# Editing a minibinder against a thioredoxin-like fold protein

The starting design was a minibinder of 94 residues, with four helices, modelled against a thioredoxin-like fold domain-containing protein from Bacteria candidate phyla. All structures and effects on binding described here were inferred by computation, and none was observed experimentally.

Target sequence: MANVKIQELSITGCDNCAAVRGVLEEEIQPEFPEVELEFIDMLSDEGQQIAGEHGIMSSPGIIVNGELFAVGGMDKNKLIDKIRQLS

Starting design: DNWDAIYERLKKDAARLAKLFPKPFDRVYLRPEAEGISLEPKKNDPMYKLYLKGKEIANLSPSERKAKFREIAEGMSLGELRMLMMMSLHLANQ

The binder met the target mainly through a long loop, the start of helix 2 and one face of helix 4. In the loop, I37 lay against target A70 and V71, L39 made a backbone hydrogen bond to target S58, and binder D45 hydrogen-bonded to target S59. In helix 2, P46 touched target I11, G13 and C14, while M47 touched target I11 and S58. In helix 4, R82 formed a salt bridge with the target's own D45, and M83, M87 and H90 gathered around target M57. Each round edited the best design so far, called the reference. Edits always refer to binder residues.

1. I37L/G79V was predicted to destabilize the complex and was discarded. Loop residue I37 had rested on target A70 and V71, and G79 in helix 4 had grazed target L43 and Q48. Valine may have crowded a space that suited glycine, but the variant could not be placed reliably.

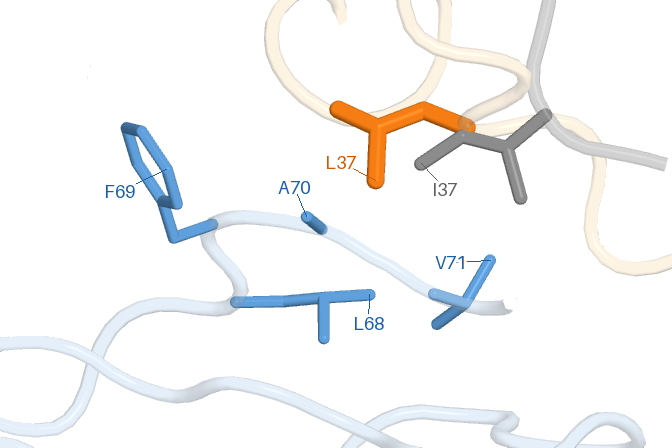
I37L is shown near target F69, A70 and V71, with the old side chain gray, the new one orange and target residues blue. The close-ups each come from a single predicted structure, whose polar contacts are dashed; the text goes by what most predictions agree on, which may be fewer bonds.

2. E40G/M47Q also gave a predicted destabilization. Loop residue E40 had only brushed target S58, whereas M47 had packed against target I11 and S58. No dependable pose emerged, although a polar amide would plausibly suit the hydrocarbon side chain of target I11 less well than methionine.

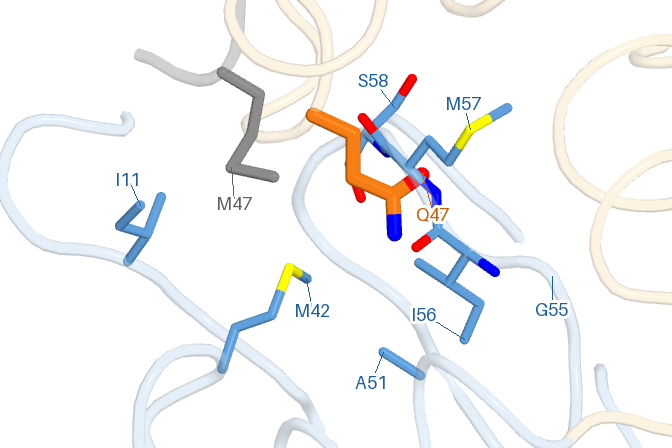
M47Q is overlaid on the reference pose near target I11, M42, M57 and S58.

3. With K23R/E80D, the complex was predicted to lose stability. K23 in helix 1 had made no lasting contact, and E80 in helix 4 had just reached target L43. Both edits preserved charge, the new pose was uncertain, and the contacts did not explain the loss.

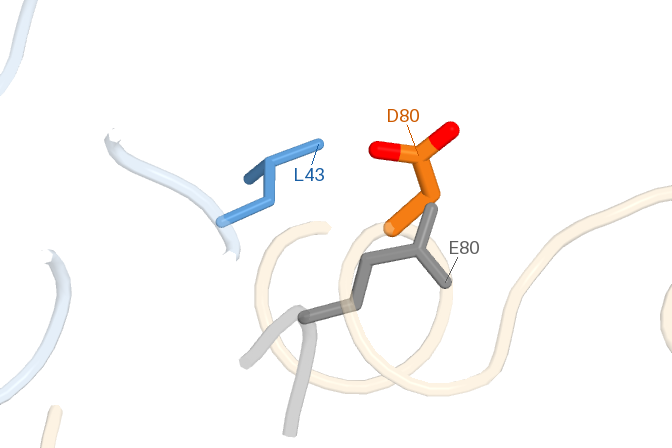
E80D is shown beside target L43.

4. A34M/G79T/H90W was predicted to destabilize the complex. Loop residue A34 had skimmed target F69, G79 had lain near target L43 and Q48, and H90 had leaned on target M57. Every edit added bulk, so crowding was a possible cause, as in round 1, though no reliable pose was available to confirm it.

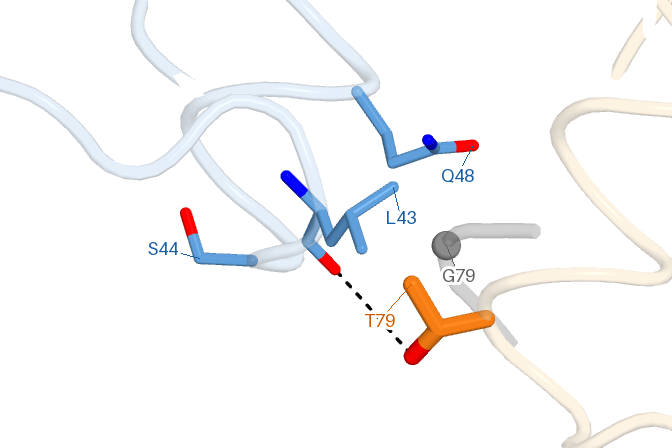
G79T is shown with target L43, S44 and Q48.

5. L17D/L39Y left predicted stability about unchanged, and the reference was retained. L17 in helix 1 had contacted target G52, and L39 had bonded to target S58 through the backbone. Such a bond can survive a change of side chain, but the variant's placement was too uncertain to tell whether it did.

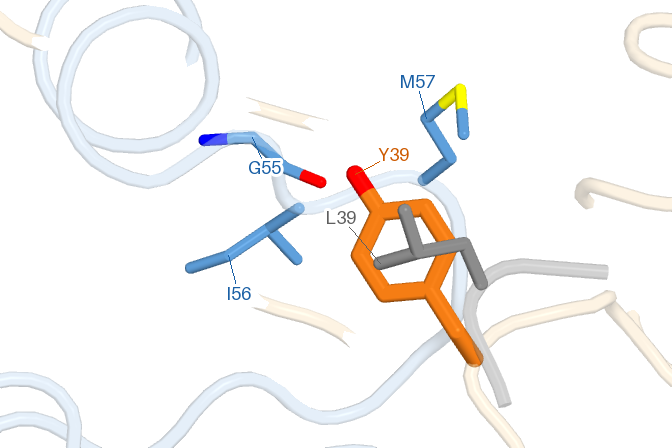
L39Y is overlaid on the reference pose beside target G55, I56 and M57.

6. A less stable complex was predicted for L39I/P46D, which had no well-defined pose. The edits put a β-branched residue in the loop near target S58 and a charge where proline had met target I11, G13 and C14. A carboxylate may have suited that largely nonpolar patch poorly, though its effect was not isolated.

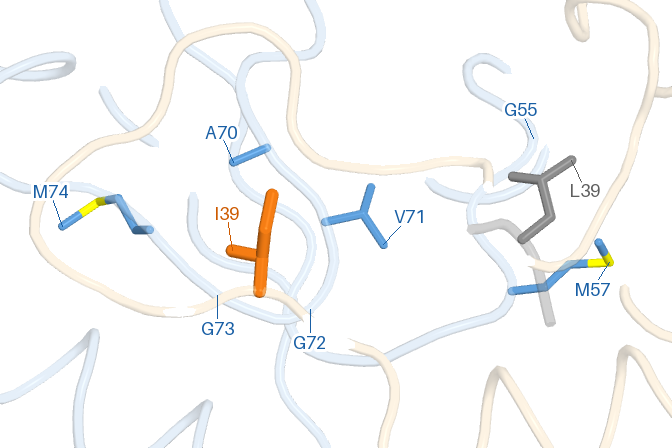
L39I is overlaid on the reference pose near target G55, M57, V71 and G72.

7. D45H/R82S/H90L was predicted to destabilize the complex, so the starting design remained the reference. The original residues had supplied hydrogen bonds to target S59, the salt bridge to target D45 and packing on target M57, respectively. The new contacts could not be established, but serine was too short and lacked the charge to replace arginine in the bridge.

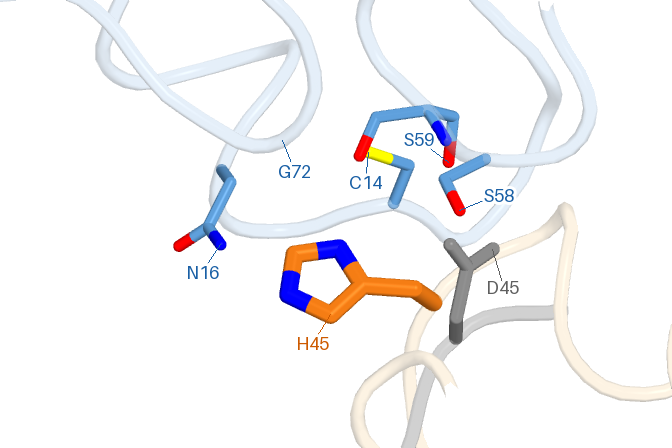
Binder D45H is overlaid on the reference pose near target C14, S58 and S59.

8. K23E/E71K/M86Y was predicted to stabilize the complex and became the reference. In helix 4, M86 had lightly touched target A51, G52, I56 and M57, whereas Y86 packed against target G52. Glycine leaves the backbone accessible to a flat ring, which may have helped. Binder positions 23 and 71 had no steady target contact before or after, but their charge reversals could also have contributed.

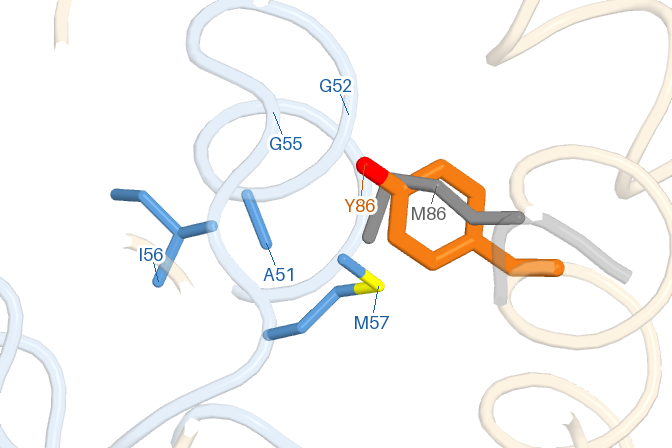
M86Y is shown with target A51, G52, I56 and M57.

9. P22D/P24A brought a predicted stabilization, and both edits were carried forward. Neither helix 1 proline had held a contact with the target. D22 likewise made none, but A24 now met target H54. Binder R16 gained a hydrogen bond to target Q49, while binder F21 gained a bond between its backbone and that of target G52, along with packing on target M57. Binder L39, D45 and Y86 lost their packing on target G55, S58 and G52, respectively. Removing the prolines may have freed helix 1 to settle against the target.

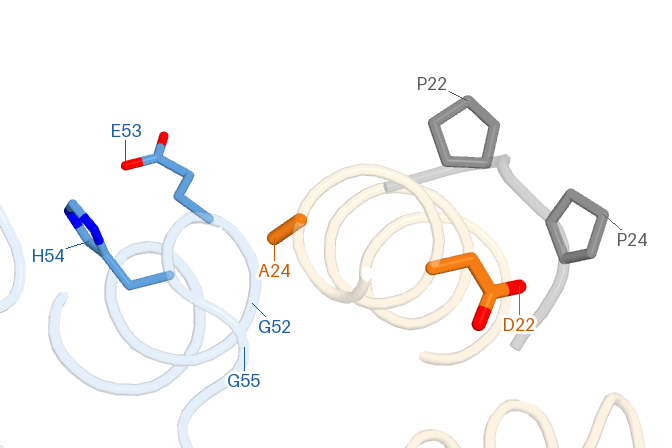
P24A and P22D are shown near target G52, E53, H54 and G55, with the old binder laid onto the new pose.

10. K42L/L81R was predicted to stabilize the complex greatly, and this variant became the reference. In the loop, K42 had grazed target G72, whereas L42 packed against target S58. Binder position 81 in helix 4 remained without steady contact. The pose shifted, bringing binder L20 onto target Q49 and F21 onto target Q48 and A51. The hydrogen bonds gained in round 9 disappeared, as did packing between F21 and target G55. Closer nonpolar packing may have outweighed those losses, though neither edit could be credited alone.

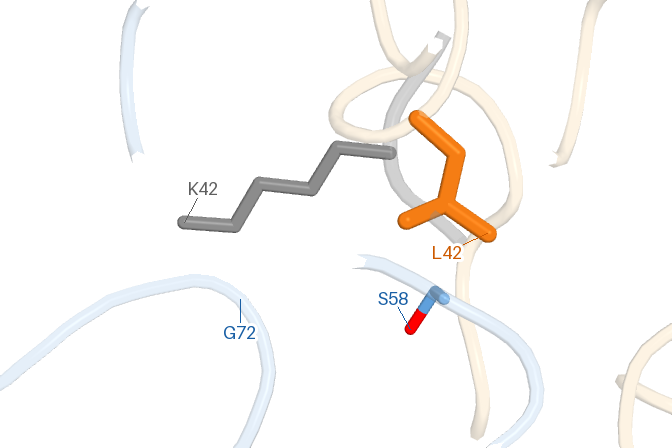
K42L is shown with target S58 and G72.

11. For A24E/F25Y/R82E, the prediction was a large destabilization, with no trustworthy pose. In the reference, A24 lay on target G55 and F25 on target M57. R82 bridged to target D45 and hydrogen-bonded to target Q48 and the backbone of target L43. Glutamate could not donate those bonds and would probably repel the aspartate, although the helix 1 edits may have added to the loss.

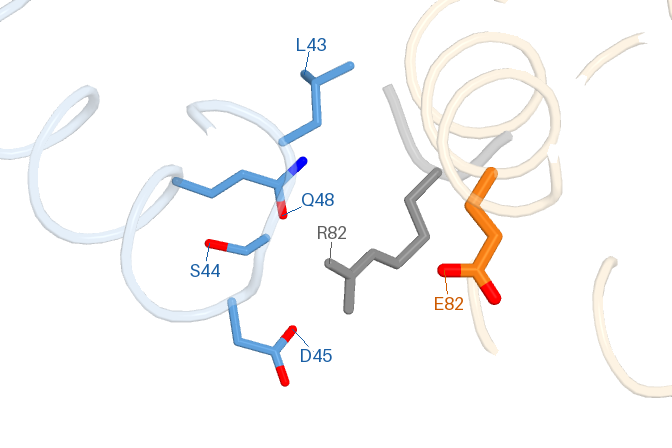
R82E is overlaid on the reference pose near target L43, D45 and Q48.

12. L20K/F21M/A24V was predicted to destabilize the complex severely. K20 contacted target G52, whereas L20 had met target Q49. M21 kept the phenylalanine's contacts with target A51 and M57 but lost Q48 and G52, and V24 reached target M57 as well as G55. Binder R27 lost its hydrogen bond to the backbone of target G55, and R82 lost its bonds to target L43 and Q48. Repacking helix 1 thus appeared to disturb helix 4 too.

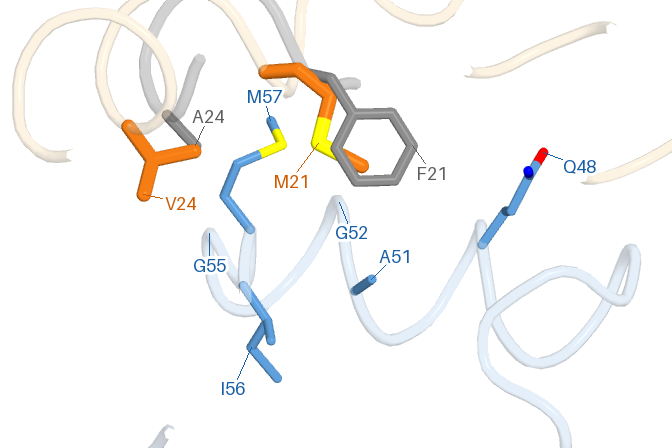
F21M and A24V are shown with target Q48, A51, G52, G55 and M57.

13. Predicted stability fell sharply with D45A/E80R. Binder D45 had packed against target S58 and S59 and hydrogen-bonded to both the backbone and side chain of S59, while E80 had rested on target L43. The variant's position was unresolved, but alanine had no carboxylate to accept those bonds, a likely part of the cost.

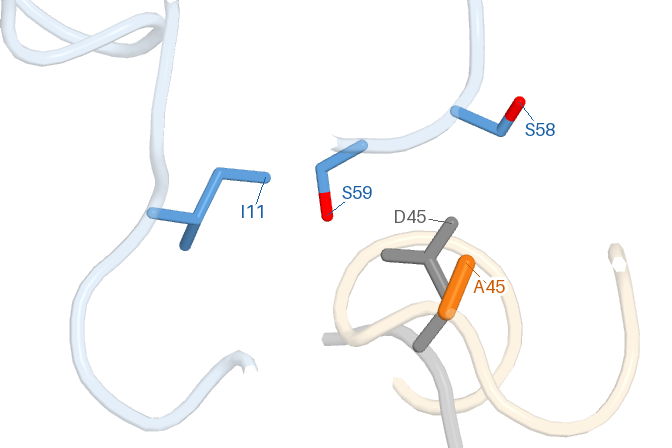
Binder D45A is overlaid on the reference pose beside target I11, S58 and S59.

14. F21W/A24G/R27M was predicted to destabilize the complex strongly. W21 retained packing on target Q48, A51, G52 and M57 and added a hydrogen bond to the Q48 backbone, while binder L20 gained target E53. However, G24 only brushed target G55 and M57, M27 lost the arginine's bond to target G55, and R82 lost its bond to target L43. These losses may have outweighed the gains.

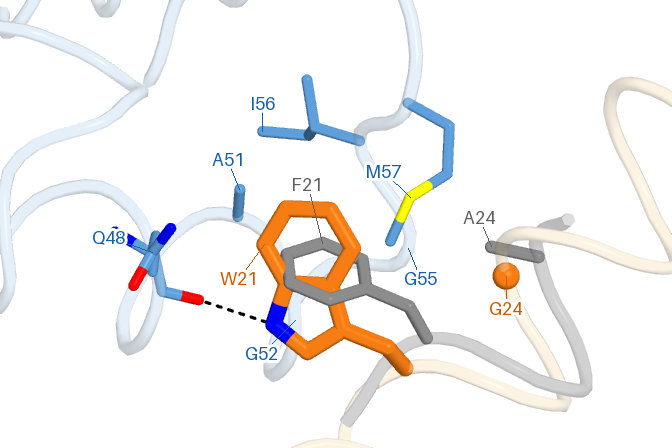
F21W and A24G are shown with target Q48, A51, G52, G55 and M57.

15. F21V/A24G/R27M likewise produced a large predicted destabilization, this time without a reliable pose. Valine probably could not span the surface from target Q48 to M57 as phenylalanine had. Because this round shared A24G/R27M with round 14, removal of the side chains facing target G55 may have contributed to both results.

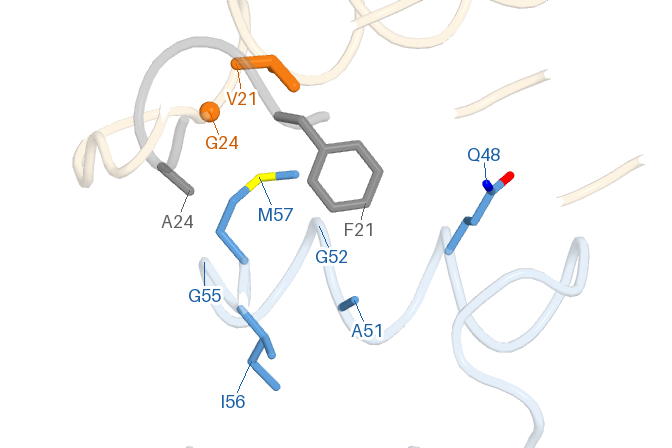
F21V and A24G are overlaid on the reference pose near target Q48, A51, G55 and M57.

16. With F21Q/R82D, the complex was predicted to be far less stable. The edits replaced the ring on target Q48, A51, G52 and M57 with a polar amide and put a negative charge where arginine had paired with target D45. No new contacts could be assigned, but charge repulsion would be consistent with round 11.

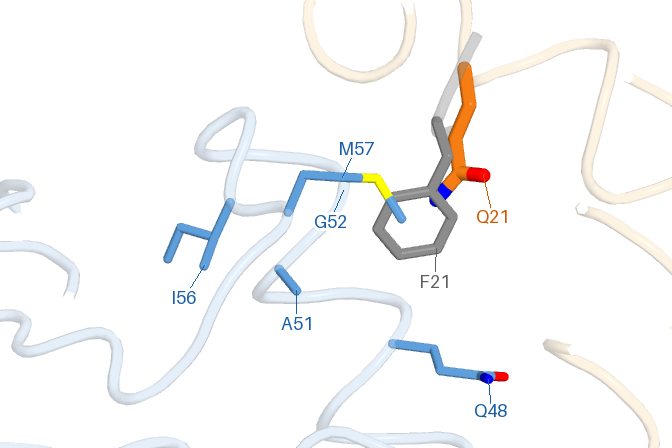
F21Q is overlaid on the reference pose near target Q48, A51, G52 and M57.

The best design was the reference from round 10, which carried P22D/K23E/P24A/K42L/E71K/L81R/M86Y. Its interface was modelled with confidence, and its complex was predicted to be far more stable than the starting one.

Final design: DNWDAIYERLKKDAARLAKLFDEAFDRVYLRPEAEGISLEPLKNDPMYKLYLKGKEIANLSPSERKAKFRKIAEGMSLGERRMLMYMSLHLANQ

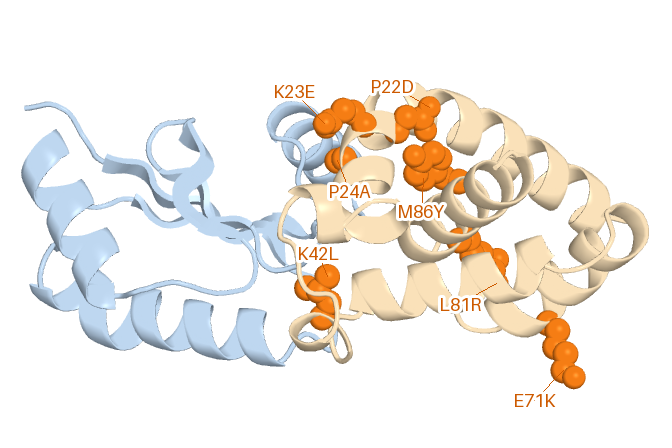
The final complex is shown with the target pale blue, the binder pale orange and the side chains that differ from the start as orange spheres.

Overall, the predictions favored nonpolar cover around target M57 and the neighboring helix, supplied by binder F21, F25, V28, Y29 and M47, with L17 and L20 against target Q48 and Q49. In helix 1, they preferred phenylalanine at 21, no proline at 22, alanine at 24, and arginine at 27 to bond with the backbone of target G55. Elsewhere, the favored packing placed binder L42 on target S58, P46 on target I11 and C14, and E80 and M83 on target L43.

The predictions also favored polar anchors, namely aspartate at binder position 45 for target S59 and arginine at 82 for target D45, Q48 and the L43 backbone. They disfavored variants that removed these anchors, made position 82 acidic, put polar side chains at 46 or 47, or enlarged G79. Because every round combined edits, these preferences for individual positions remained inferences.